# Substitutions in a minibinder against bacterial NusG

The target is the bacterial transcription termination/antitermination protein NusG.

Target sequence: MDDVEVAADSGEESGEESSAPPRQWYIVHTYSGYEERVRETLRQRAEAHGLGHAFGEVRIPTETIVELKGGKKRETQRKFFPGYILVEIECEQRGDGRLKISDQAWHVVKNTPKVTGFVGTGKEPTPLDQAEVDAIIEKVVTAKEKPKPKYLFEKGELVKIVDGPFNNFTGTVEEINLDRSTLKVMVTIFGRQTPVELEFLQVQKT

Starting binder: GRERPVVLYVEKRDVRLSARQARLLRRFGRDPESLSPEERREVRRLKRRIFRGRSRVVEQLMLPVLFRALERAQ

All structures and binding outcomes here are computed, not measured.

## p.Arg56Pro + p.Val57Glu

In the binder's third helix, Arg56 has no lasting target contact and Val57 grazes target Phe80 and Lys139. The modelled interface improves, making this variant the parent sequence. Pro56 makes no steady contact either, and Glu57 sits near the like-charged target Glu63, so the contacts don't explain the gain.

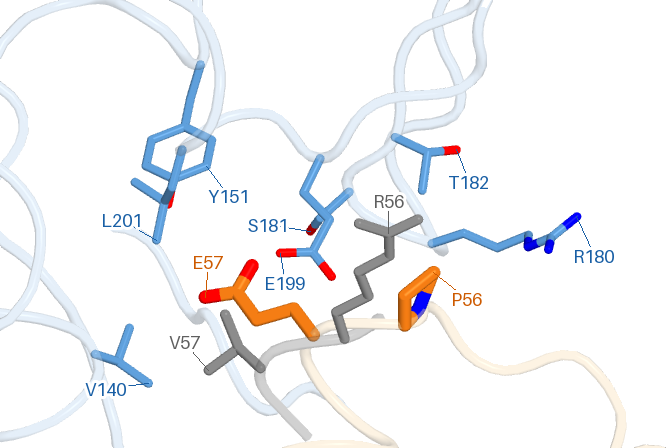
Substitutions p.Arg56Pro + p.Val57Glu (old side chains gray, new orange), with target residues including Tyr151, Arg180 and Glu199 in blue. Each close-up shows one of several predicted models, with close polar atoms joined by dashes; the description keeps to bonds found in a majority of the models.

## p.Glu11Asn + p.Arg54Gln + p.Arg72Ala

Binder loop residues Glu11 and Arg54 hydrogen-bond to target Tyr84 and the Pro82 backbone, respectively. The binder's helical Arg72 pairs with target Glu124 but lies against the similarly positive Arg98. This variant is predicted to bind better and becomes the parent sequence.

The pose shifts, with Asn11 bonding to target His29 and Gln54 to Tyr84. Ala72 may relieve repulsion from Arg98, though no single substitution can be credited.

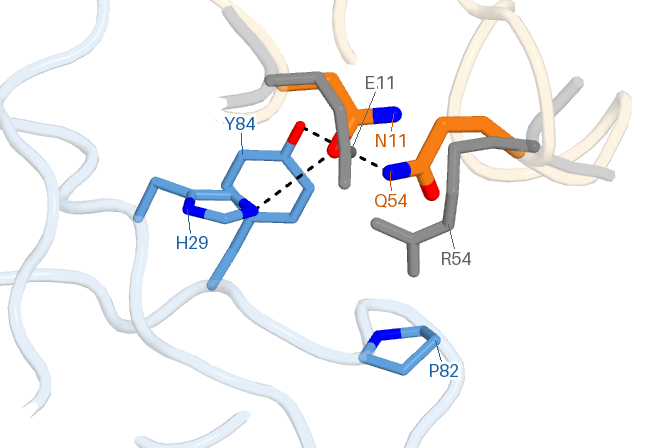
Substitutions p.Glu11Asn + p.Arg54Gln, with target His29, Pro82 and Tyr84.

## p.Glu57Ala + p.Ala72Ser

Binder Glu57 now forms salt bridges with target Arg78 and Lys139, while Ala72 brushes Arg98. By the model, the variant is less likely to bind, so it is dropped. Ser72 behaves much like alanine, but Ala57 only skims target Leu152, making the lost salt bridges the likelier cause.

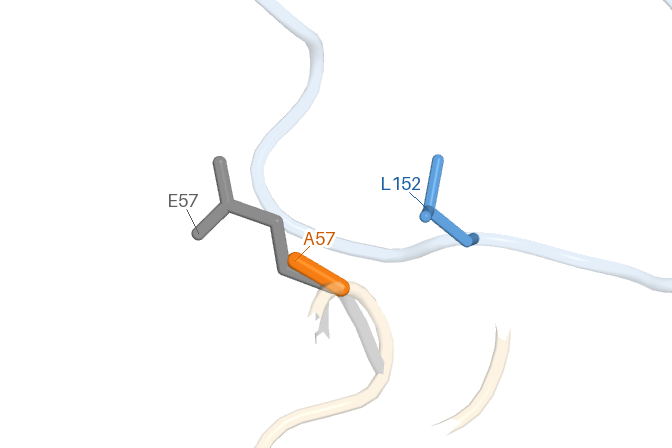
Substitution p.Glu57Ala near target Leu152, with the old binder overlaid on the new pose.

## p.Val6His + p.Asn11Leu + p.Val65Ser

Val6, in the binder's first strand, rests on target Thr121, and Asn11 bonds to His29. The binder's helical Val65 nestles among target Ile27, Thr126, Leu128 and Glu132. The modelled interface deteriorates sharply, and the parent sequence stays. No reliable placement emerges. A small, polar serine plausibly suits Val65's partly hydrophobic site poorly, but the other substitutions may contribute.

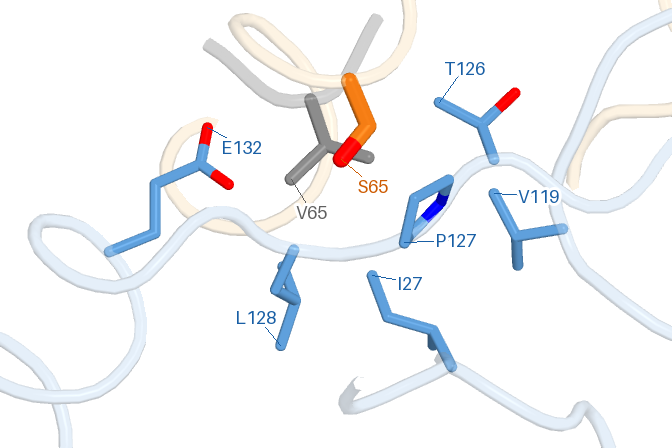
Substitution p.Val65Ser, with target Ile27, Thr126, Leu128 and Glu132.

## p.Lys12Gly + p.Met62Leu

The binder's loop residue Lys12 leans on target His29 and Tyr31, and its helical Met62 contacts Ile27, Phe81, Tyr84 and Val119. The model rates this variant more likely to bind, and it becomes the parent sequence.

The pose moves, Leu62 sits against the target's aromatic Phe81 and Tyr84, and Gly12 makes only glancing contact. Binder Asn11 leaves His29 and takes over Val10's backbone hydrogen bond to Tyr84. Glycine may let the loop settle, or the less flexible leucine may fit the rings better.

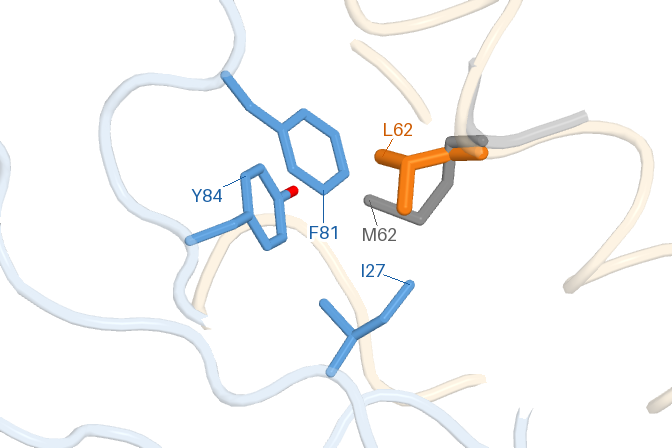
Substitution p.Met62Leu with target Ile27, Phe81 and Tyr84, the old binder overlaid on the new pose.

## p.Asn11Tyr + p.Glu57Arg

Binder Asn11 holds target Tyr84 through its backbone, and Glu57 bridges to Arg78 and Lys139. Predicted binding is worse, so neither substitution is kept. In a shifted pose, Tyr11 lies on target His29, and Arg57 pairs with Glu63 but faces the positive Arg78. Together with the alanine result, this suggests the site prefers an acid.

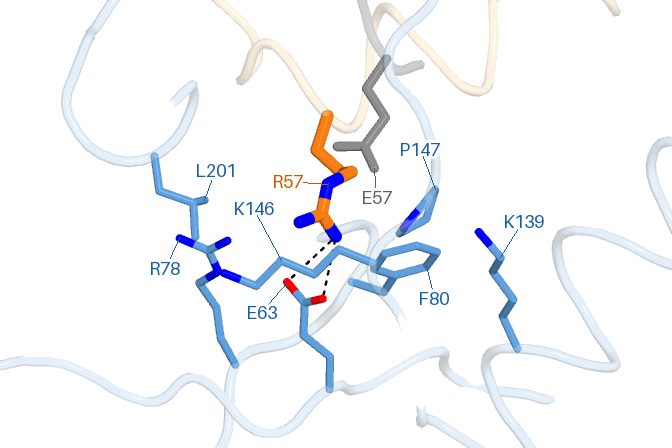
Substitution p.Glu57Arg, with target Glu63, Arg78, Phe80 and Lys139.

## p.Tyr9Leu + p.Arg41Met

Tyr9, on the binder's first strand, covers target Thr116 and Gly117 and hydrogen-bonds to Thr116 and Gly120. Arg41, in the second helix, has no steady partner. The modelled interface deteriorates, and the variant is set aside.

Leu9 keeps the backbone pairing with Gly120 but, lacking a hydroxyl, loses the Thr116 bonds, which probably matters more than the contactless Met41. Binder Gln54 also lets go of target Tyr84.

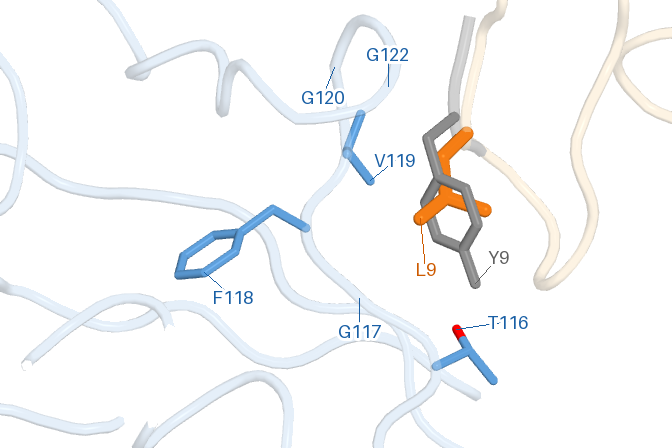
Substitution p.Tyr9Leu, with target Thr116, Gly117 and Gly120.

## p.Arg40Tyr + p.Leu62Gly + p.Pro64Glu

Binder Arg40 makes no lasting contact, Leu62 sits against target Phe81 and Tyr84, and Pro64 grazes Glu132. This variant is far less likely to bind, by the model, and is discarded. It cannot be placed with confidence. Glycine removes a hydrophobic side chain and tends to loosen helices, while Glu64 could repel Glu132, so either might be responsible.

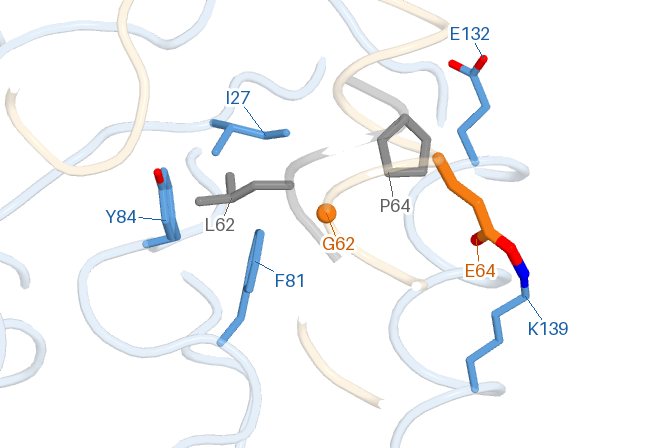
Substitutions p.Leu62Gly + p.Pro64Glu, with target Phe81, Tyr84 and Glu132.

## p.Arg41Lys + p.Lys47Arg

Neither Arg41 nor Lys47, both in the binder's second helix, steadily touches the target. Predicted binding is about the same, and the parent sequence stands. Lys41 remains unengaged, while Arg47 hydrogen-bonds to the backbone of target Tyr151 and Leu152. Repulsion from the target's nearby Lys205 may offset those bonds.

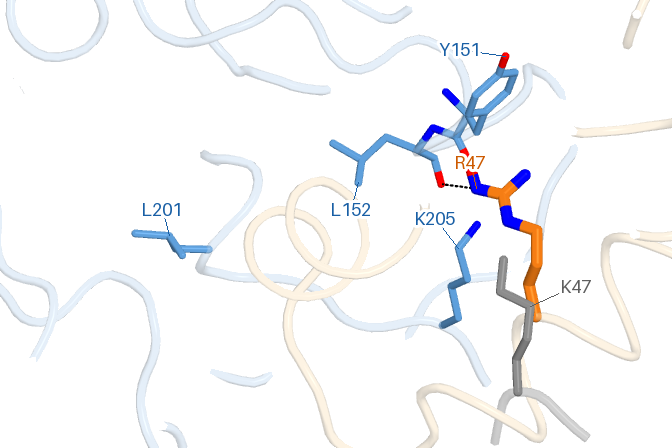
Substitution p.Lys47Arg, with target Tyr151, Leu152 and Lys205.

## p.Arg41Phe + p.Leu62Arg

Binder Arg41 has no regular partner, whereas Leu62 meets target Phe81 and Tyr84. The variant is predicted to bind much worse and is not retained. The model finds no dependable pose, probably because a charge is costly on this hydrophobic patch, although Phe41 is not tested alone.

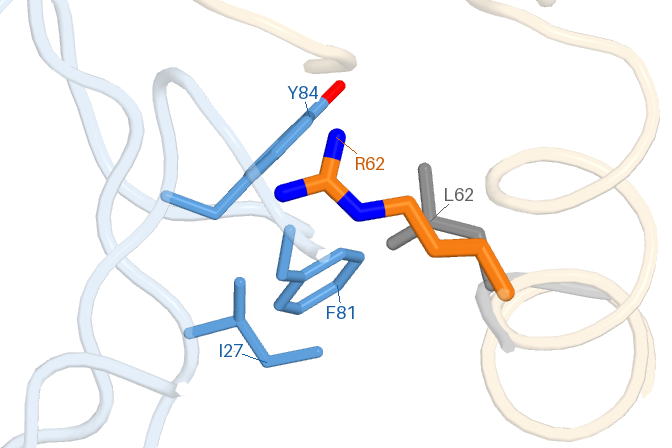
Substitution p.Leu62Arg with target Ile27, Phe81 and Tyr84, the variant overlaid on the earlier pose.

## p.Arg41Lys + p.Gln54Ser + p.Pro64Val

Binder Gln54 bonds to and rests on target Tyr84, Pro64 brushes Glu132, and Arg41 is unengaged. The modelled interface deteriorates badly, leaving the parent sequence in place.

Ser54 is apparently too short to reach Tyr84. Val64 finds target Ile136, but binder Leu61 loses Phe80, Leu62 loses Phe81, and Glu57 loses its Lys139 salt bridge. Since Lys41 seemed harmless earlier, suspicion falls on positions 54 and 64.

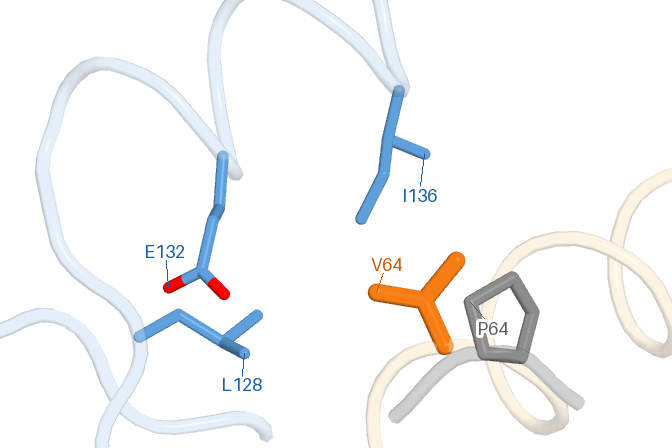
Substitution p.Pro64Val, with target Leu128, Glu132 and Ile136.

## p.Arg52Tyr + p.Pro64Ala

The binder's loop residue Arg52 has no stable contact, and Pro64 just reaches target Glu132. By the model, binding becomes less likely, so the variant is dropped. Neither new side chain engages the target, yet binder Gln54 loses Tyr84. The effect may be indirect, perhaps because proline shapes the third helix.

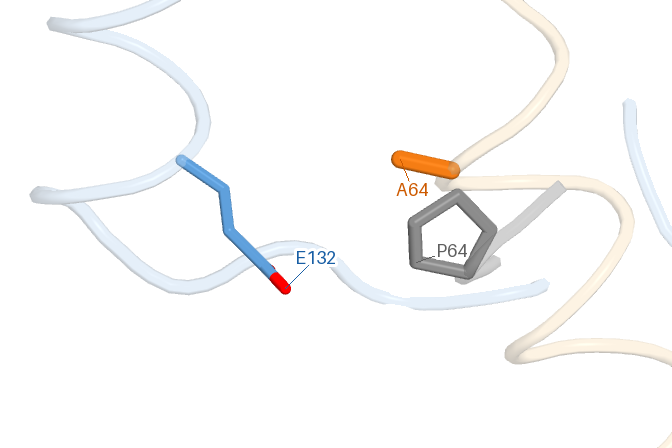
Substitution p.Pro64Ala, with target Glu132.

## p.Arg41Lys + p.Ala72Val

Binder Arg41 lacks a steady contact, and Ala72 skims target Arg98. The modelled interface is essentially unchanged, and the parent sequence is kept. Lys41 gains no partner and Val72 still only skims Arg98, suggesting that both positions have some latitude.

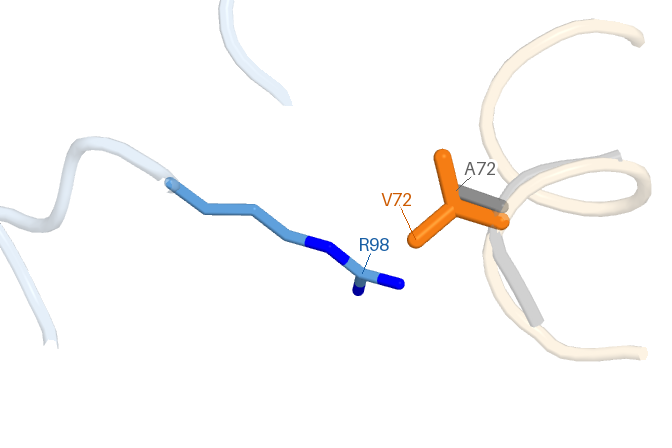
Substitution p.Ala72Val, with target Arg98.

## p.Val7Thr + p.Arg68Val

Binder Val7 pairs backbone to backbone with target Gly122. Arg68, in the third helix, forms a salt bridge with target Glu132 and a hydrogen bond to the Pro127 backbone. Predicted binding is far worse, and both substitutions are discarded.

Thr7 preserves the pairing, but Val68 merely rests on target Thr126. Losing both of arginine's polar interactions is the likely cause.

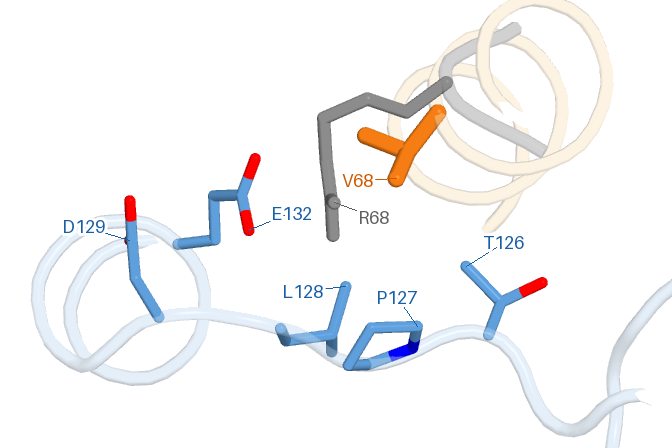
Substitution p.Arg68Val, with target Thr126, Pro127 and Glu132.

## p.Gly12Tyr + p.Arg68Gln

Binder Gly12 lightly touches target His29 and Thr116, while Arg68 holds Pro127 and Glu132. The model makes this variant less likely to bind, so it is not carried forward.

Tyr12 spreads over target His29, Tyr31 and Thr116, and Gln68 keeps the Pro127 bond. However, glutamine cannot form the Glu132 salt bridge, and binder Glu57 loses both of its own, which may outweigh the added packing.

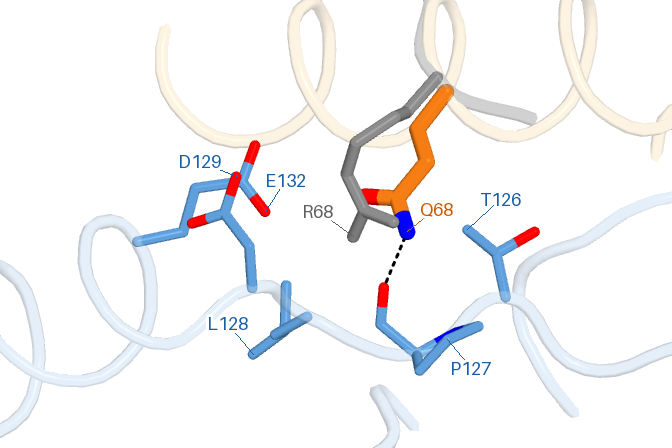
Substitution p.Arg68Gln, with target Thr126, Pro127 and Glu132.

## p.Gly12Ala + p.Lys47Glu + p.Arg68His

Binder Gly12 grazes target His29 and Thr116, Lys47 is unengaged, and Arg68 links to Pro127 and Glu132. The modelled interface deteriorates greatly, and the parent sequence stays.

Ala12 and Glu47 add no contacts. His68 hydrogen-bonds to Glu132 but misses Pro127, and being shorter and mostly neutral, it is probably a poor stand-in for arginine.

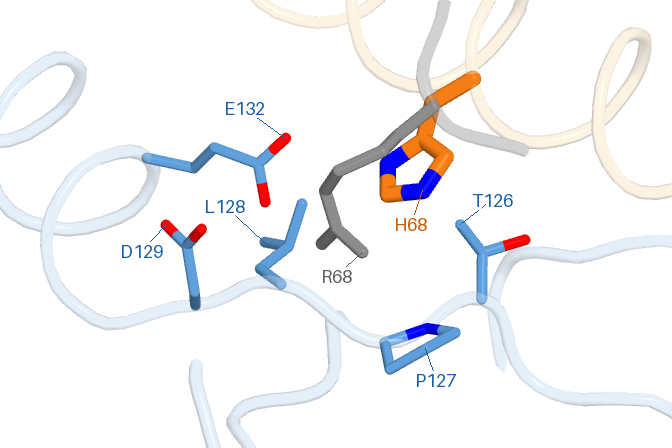
Substitution p.Arg68His, with target Thr126, Pro127 and Glu132.

## The best design and what NusG wants

The best design is the parent sequence reached with p.Lys12Gly + p.Met62Leu, which also carries Asn11, Gln54, Pro56, Glu57 and Ala72. It has a confidently modelled interface and is predicted to bind far better than the starting binder.

Final binder: GRERPVVLYVNGRDVRLSARQARLLRRFGRDPESLSPEERREVRRLKRRIFRGQSPEVEQLLLPVLFRALEAAQ

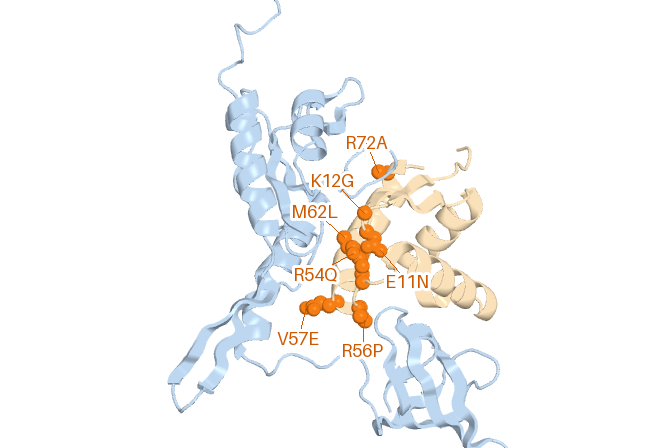
The final complex, with the target pale blue, the binder pale orange and side chains that differ from the start as orange spheres.

The predictions favor a binder strand whose Val7 and Tyr9 pair with target Gly122 and Gly120, with tyrosine also bonding to Thr116. They favor a hydrophobic helix face, with binder Val58, Leu61 and Leu62 over the target's Phe80, Phe81 and Tyr84, and Val65 against Ile27 and Leu128.

Around that face, the preferred binder residues are an acid at 57 for target Arg78 and Lys139, arginine at 68 for Glu132 and Pro127, and glutamine at 54 for Tyr84. Proline at 64 and a small neutral residue at 72 also fare well.

Most of these preferences are inferred from combined substitutions. They argue against glycine or charge at binder position 62, serine at 65, and trading the salt bridges for extra packing.